# Mutating a minibinder against a TetR family regulator

The target is a TetR family regulatory protein from Allokutzneria.

Target sequence: MPRQTQEQLTAEIVAIAGRLFGAQGYGATSVQQIADAMGYSKAAVLYHFPSKDTLLAAVLDEAASIINTIVDDAAARAGDDARRHAVQRYVDLALTRSELGSLLDISGRHAEVRALAEAGMRLRELLRADDSPEAGVRVDMALWGVMFTARVTAADHDTTRAAMVRAAMDLLKIKG

Starting binder: MKELIKIIEDVFSEQASFVKRFAEENGKDAKKAIEIFVDHFIFHLESLAKSKFSDEDLKEIRELAKKSAEKILDSQ

Predicted structure:
């Protein structure tokens, strides 16, 4: 069998941690459970991630990287086309990574999540229609609503995706 | 502050109506879906807006969300 690199092993630990955190909650998930899911010892996992908090931070850093990529790709577009593209990509993220929705709800409570807060601010600035308090509420509700719907529905159905994109675009007042 | 609460109520009603319609179109229990939505909405709002709203304002938003959800379900 091919030997995993340290980078591949670290990525696998983060992936398993994210799934367990999302499926049963951060508080209900132990490092032992993560190790068991991988077939590794607790000590082996702790060597790479000294605590559950460092694992959560790594999961949230991955989410931040994905959101930054969505914003960067949208920046090549203009106006409502950029906003529509970002919505479509965010819906795709929600449908393929529904476990992140639960984790994004708790992210504001950890000092270690500055990268996610910064990525989130970039996305919100891209999506808001103007500087009004109403626009801010609409963005928050649209992003939360997408993640909520993805968690409670059957994922990856084309009809589901289209309905979610339309609903988010309506909340955000994006034409088209 | 009262204006912001009204905006939140209006946006909540729009999203709750979508949740109901989405559940019905996908053969799911619309009442249960709305109840779960209300619970998660309140948790989300309190997590993001706690420093901006008094406990009394949060209680008002919670009551408005419940009343709006009941109206949406009863409109059938």
């Amino acid at each position: 069998m091919p030997r995993q690199t340290q980078e591949q092993l670290t990525a696998e630990i983060v992936a398993i941690a994210g799934r367990l955190f999302g499926a049963q909650g951060y508080g209900a998930t132990s490092v032992q459970q993560i190790a068991d899911a991988m077939g590794y010892s607790k000590a082996a996992v702790l060597y790479h991630f000294p605590s559950k908090d460092t694992l959560l931070a790594a999961v949230l850093d991955e989410a931040a990287s994905i959101i930054n990529t969505i914003v960067d790709d949208a920046a090549a577009r203009a106006g409502d086309d950029a906003r529509r593209h970002a919505v479509q990509r965010y819906v795709d993220l929600a449908l393929t990574r529904s476990e992140l929705g639960s984790l994004l709800d708790i992210s504001g409570r950890h000092a270690e999540v500055r990268a996610l807060a910064e990525a989130g601010m970039r996305l919100r600035e891209l999506l808001r229609a103007d500087d009004s308090p109403e626009a801010g509420v609409r963005v928050d509700m649209a992003l939360w609503g997408v993640m909520f719907t993805a968690r409670v529905t059957a994922a990856d159905h084309d009809t589901t995706r289209a309905a979610m994109v339309r609903a988010a675009m309506d909340l955000l007042k994006i034409k088209g | 502050m009262k204006e912001l609460i009204k905006i939140i109520e209006d946006v909540f009603s729009e999203q709750a109506s979508f949740v109901k319609r989405f559940a019905e179109e996908n053969g799911k229990d619309a009442k249960k879906a709305i109840e779960i939505f209300v619970d998660h909405f309140i948790f989300h709002l309190e997590s993001l807006a706690k420093s901006k709203f008094s406990d009394e304002d949060l209680k008002e938003i919670r009551e408005l969300a419940k009343k709006s959800a009941e109206k949406i379900l009863d409109s059938q």

Nothing here is measured; every structure and outcome is a computed prediction.

## 1. I8V, N26Q, K50L

Binding is evaluated for I8V, N26Q and K50L, which together help predicted binding. In helix 1, the smaller V8 keeps I8's contact with target V137 and adds target M141. Q26 grazes target T153 and T160, whereas N26 has no steady partner. Loop position 50 makes no lasting contact before or after. Binder L4 also gains target V137, and binder L48 gains target D140. The hydrophobic face may sit more snugly, though no single mutation can take the credit. This mutant becomes the incumbent.

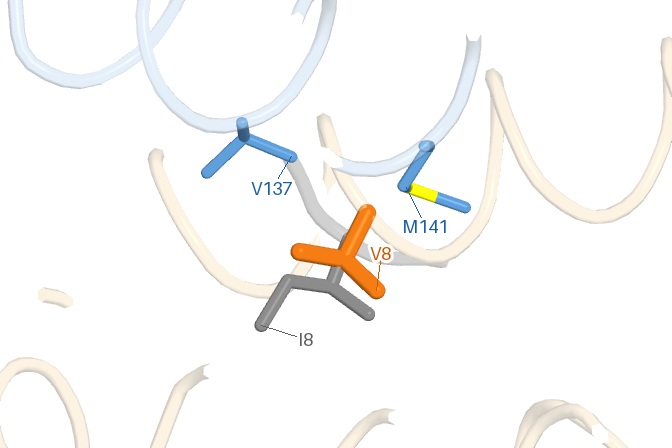
I8V, with the old side chain in gray, the new one in orange, and target V137 and M141 in blue. Throughout, dashed lines are the polar contacts of just the one model drawn; the description keeps to bonds found in a majority of the models.

## 2. L4V, Q15H, Q26A

L4V, Q15H and Q26A make the design bind worse in the prediction. The mutant cannot be placed reliably on the target, so its contacts are unknown. In the incumbent, L4 rests against target P133 and V137, Q15 hydrogen-bonds to the backbone of target M141, and Q26 is only lightly engaged. Shortening both ends of this helix 1 surface while altering its central hydrogen bond may remove too much support. The incumbent stays.

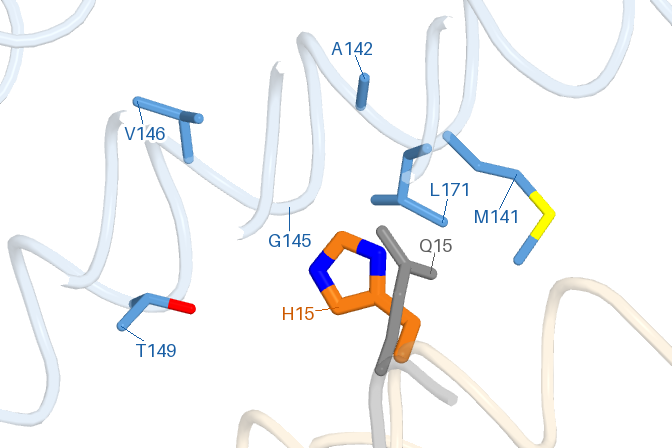
Q15H near target M141, G145, T149 and L171.

## 3. H44Y

H44Y, applied to the incumbent, yields a binder predicted to be about equivalent. Either ring at this helix 2 position lies against target W144, so the larger tyrosine finds no new partner. Binder L48 loses target D140 at no evident cost. H44 is retained.

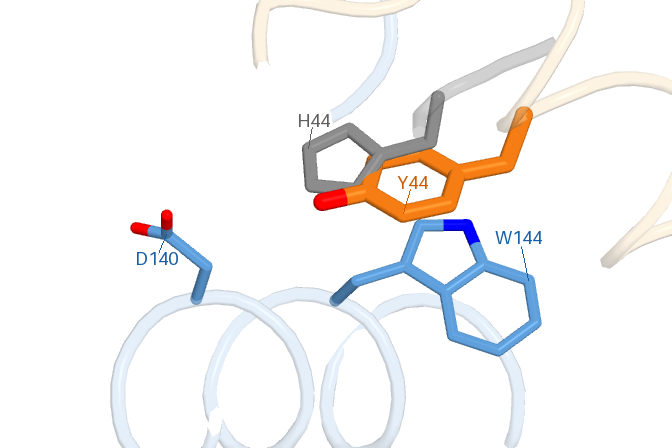
H44Y beside target D140 and W144.

## 4. Q15N, F41M, K52R

With Q15N, F41M and K52R in place, the binder is predicted to fall far short of the incumbent. No dependable bound arrangement emerges. Q15N shortens the side chain that reaches the backbone of target M141, while F41M removes a helix 2 ring lying against target M141 and W144. Binder K52, in the loop, has no regular contact to lose. The first two mutations are the likelier causes, but this mutant cannot separate them. None is kept.

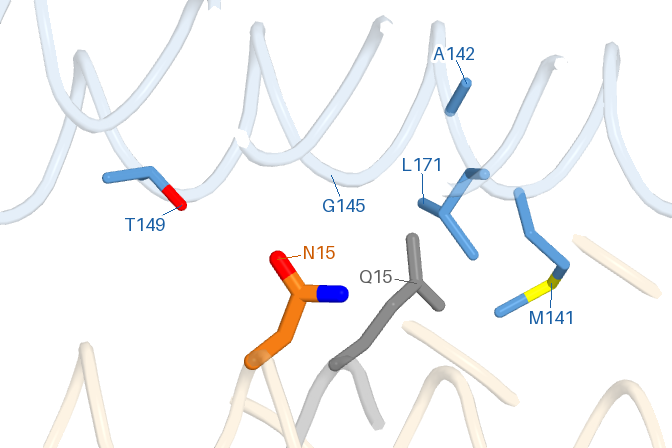
Q15N with target M141, A142, G145, T149 and L171.

## 5. V11A

On evaluation, V11A helps predicted binding. In helix 1, V11 touches target R138, M141 and L171; A11 keeps M141 and L171. Nearby, binder L4 gains target E134 and binder I7 gains target R138. Binder Q15 shifts its packing from target M141 and L171 to G145, and binder E14 leaves target L171. A smaller side chain plausibly lets the helix settle into a better fit. This mutant is the new incumbent.

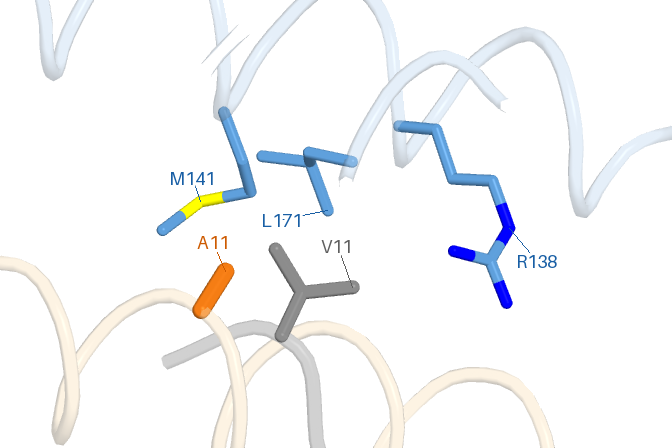
V11A facing target R138, M141 and L171.

## 6. Q15N

Q15N alone makes computed binding far worse. N15 still lies against target G145 but lacks glutamine's hydrogen bond to the backbone of target M141. Binder L50 also loses target D140. Asparagine carries the same amide on a chain one methylene shorter, which probably leaves a polar group in the interface without a partner. That could also account for mutant 4. Q15 stays.

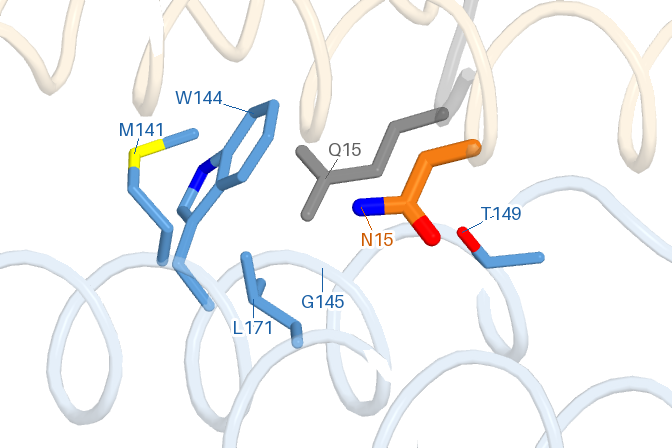
Q15N among target M141, W144, G145, T149 and L171.

## 7. E3K, F37M, A49V

Applying E3K, F37M and A49V yields a tighter predicted binder. Near the start of helix 1, E3 only skirts the like-charged target E134, whereas K3 forms a salt bridge with it. The flexible M37 keeps F37's contacts with target W144 and F148. In the loop, V49 reaches target R124, where A49 has no steady partner. Binder F12 also gains target W144, binder I36 gains target F148, and binder H40 hydrogen-bonds to target W144. Charge pairing and improved packing may both contribute, and all three mutations enter the incumbent.

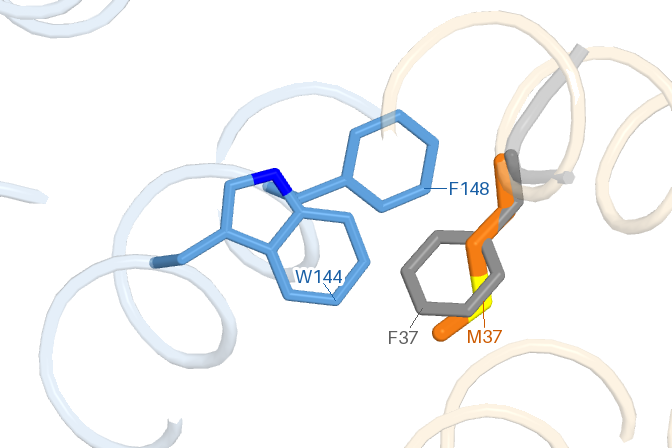
F37M against target W144 and F148.

## 8. S47Q

With S47Q in place, the binder appears to match the incumbent in modelled binding. Neither serine nor the longer glutamine engages the target consistently from this helix 2 position, which likely explains the indifference. S47 remains.

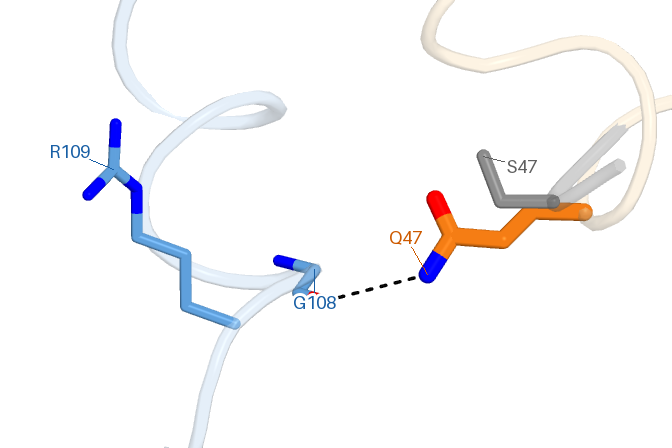
S47Q with target G108 and R109.

## 9. Q15N, Q26R, V49M

Binding is evaluated for Q15N, Q26R and V49M, which together neither help nor hurt in the prediction. N15 again lacks the bond to the backbone of target M141, but now hydrogen-bonds to target T149. R26 trades target T153 and A154 for a salt bridge with D156 and a hydrogen bond to T159. M49 moves from target R124 to M141, and binder F18 and F22 rearrange their contacts. A partner for the asparagine, or the new salt bridge, may avert the loss seen in mutant 6. The incumbent is unchanged.

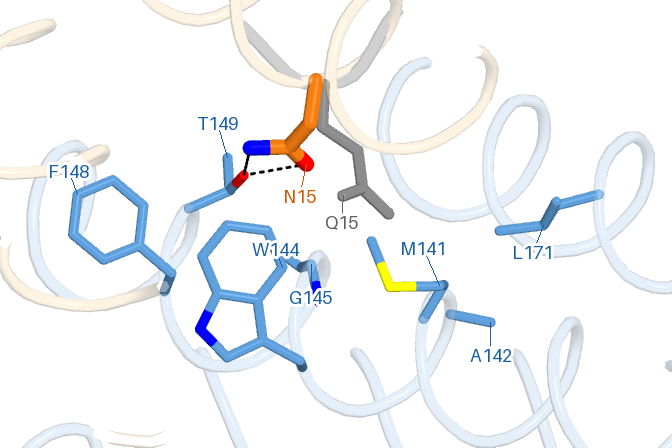
Q15N near target M141, W144, G145, F148 and T149.

## 10. F22L

F22L makes no appreciable difference to predicted binding. In helix 1, F22 spans target T149, T153, T160 and A163, while L22 holds only T153. Its neighbors may compensate: binder F18 gains target A163 and M164, and binder Q26 hydrogen-bonds to target T160, although binder V19 loses target V152. F22 is kept.

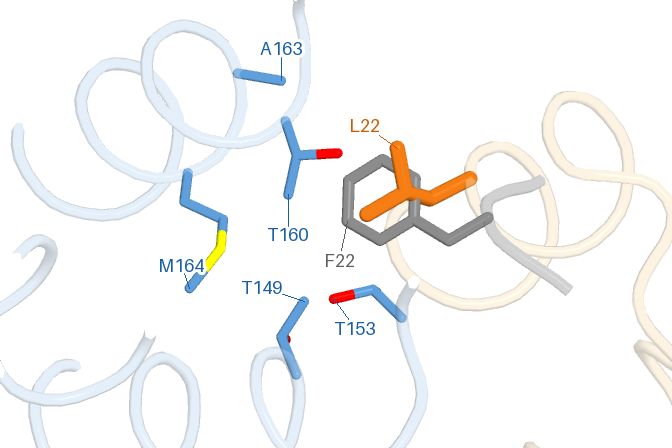
F22L beside target T149, T153, T160, A163 and M164.

## 11. F18L

F18L, applied to the incumbent, yields a binder computed to be tighter. F18, in helix 1, sits against target A167, whereas L18 only brushes target A163, M164 and A167. Binder F22 also loses target T153. The contacts do not explain the gain; relief of crowding is one possibility. L18 is carried forward.

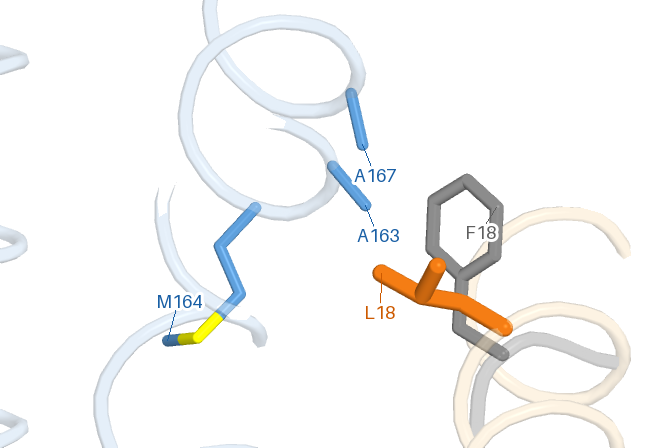
F18L opposite target A163, M164 and A167.

## 12. K3N, F41L, S51Y

With K3N, F41L and S51Y in place, the binder is expected to roughly match the incumbent. N3 replaces the salt bridge to target E134 with a hydrogen bond. L41 preserves F41's contacts with target M141 and W144. In the loop, Y51 gives up serine's backbone and side-chain hydrogen bonds to target D140 and leans on target V137. Binder H44 gains a bond to the backbone of target D140, and binder Q15 switches its bonding from target G145 and T149 to the M141 backbone. Gains and losses may cancel. None of the mutations is adopted.

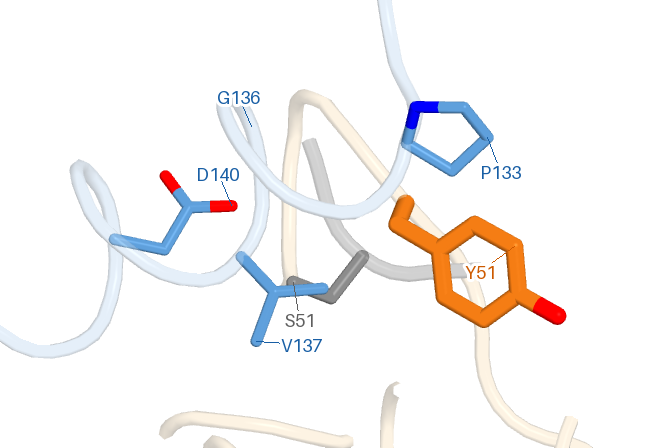
S51Y with target P133, G136, V137 and D140.

## 13. E14V

On evaluation, E14V hurts predicted binding. E14 has no steady target contact in the incumbent, and V14 merely skims target A167. The losses lie elsewhere: binder I7 leaves target V137, binder V49 leaves target R124, and binder H44 loses its hydrogen bond to target D105. Beta-branched valine suits helices less well than glutamate, so it may disturb helix 1 and the seating of the whole binder. E14 stays.

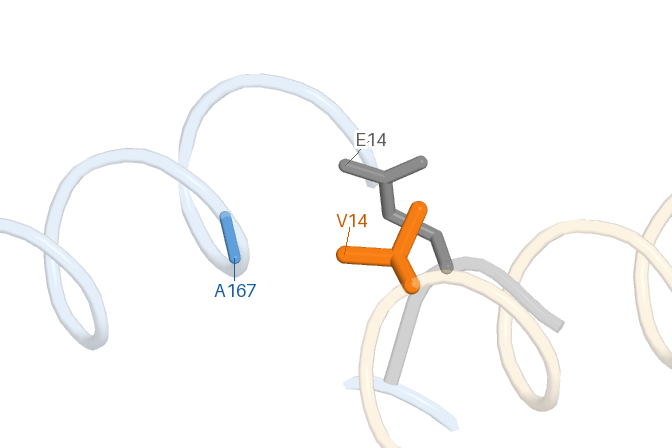
E14V near target A167.

## 14. F12Y, Q15N, I36L

F12Y, Q15N and I36L leave modelled binding about the same. Y12 keeps an aromatic contact with target W144, and L36, like I36, meets target F148. N15 loses glutamine's bond to the backbone of target G145 but retains the one to T149. As in mutant 9, a tolerated asparagine has a hydrogen-bond partner. Binder V19 gains target T149 and binder K28 bonds to the backbone of target V152, perhaps offsetting the lost bond from binder Q26 to target T153. The incumbent stands.

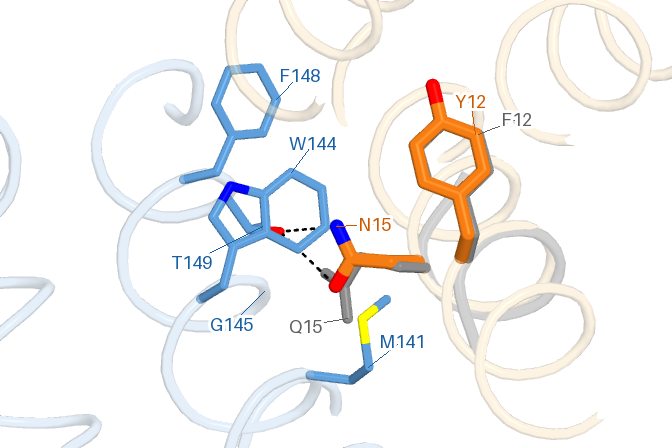
Q15N and F12Y with target M141, W144, G145, F148 and T149.

## 15. Q26K, K28S, F41Y

Applying Q26K, K28S and F41Y yields a looser predicted binder. Q26 hydrogen-bonds to target T153 and the A154 backbone, whereas K26 bonds only to the backbone of target V152. In the loop, S28 loses lysine's glancing contact with target V152 through A154. Y41 still meets target M141 and W144, but brings a hydroxyl to a largely nonpolar patch. Binder F12 loses target W144, and binder Q15 exchanges its bonds to target G145 and T149 for the M141 backbone. Any of the mutations could contribute, and all are dropped.

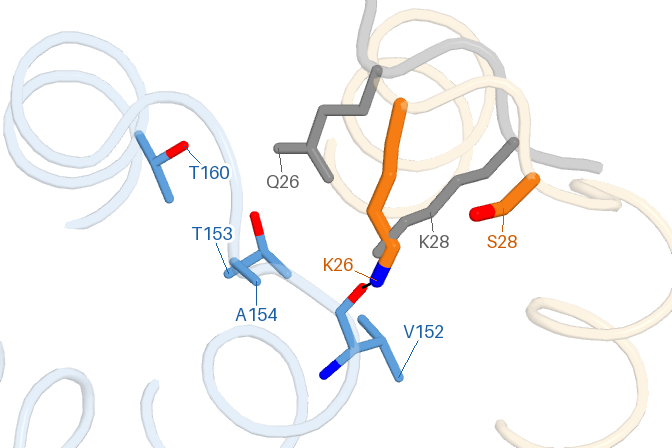
Q26K and K28S near target V152, T153, A154 and T160.

## The best design and what the target favors

The best design is mutant 11, which carries E3K, I8V, V11A, F18L, N26Q, F37M, A49V and K50L. It is predicted to bind far better than the start, with a confidently modelled interface.

Final binder: MKKLIKIVEDAFSEQASLVKRFAEEQGKDAKKAIEIMVDHFIFHLESLVLSKFSDEDLKEIRELAKKSAEKILDSQ

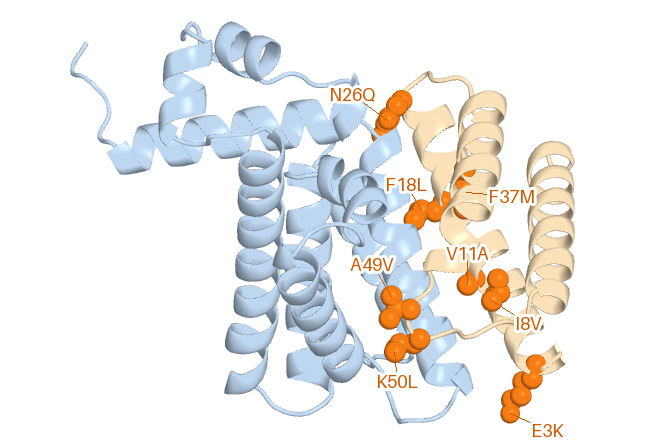
The final complex, with the target pale blue, the binder pale orange, and side chains that differ from the start as orange spheres.

The predictions favor a hydrophobic helix 1 face, with binder L4, I7, V8 and A11 covering target P133, V137, M141 and L171. More bulk is not always useful: alanine outperforms valine at position 11, and leucine outperforms phenylalanine at 18. Binder F12, V19, I36, M37 and F41 surround target W144 and F148, where nonpolar side chains appear to suit and some similar replacements are tolerated.

Polar contacts complete the modelled interface. Binder K3 pairs with target E134, binder Q26 bonds to target T153 and A154, binder H40 to target W144 and R151, and binder H44 to target D105. The binder loop from V49 to S51 holds target D140 through backbone hydrogen bonds, while its valine and leucine cover target M121 and R124. At binder position 15, the predictions favor an amide that reaches a hydrogen-bond partner. Glutamine does so consistently, while asparagine is tolerated only in combinations where it bonds to target T149.

The predictions disfavor an unpartnered amide at binder position 15 and valine at 14, even though E14 has no steady target contact. Alanine or lysine at 26 and tyrosine at 41 also warrant caution, although each is seen only alongside other mutations.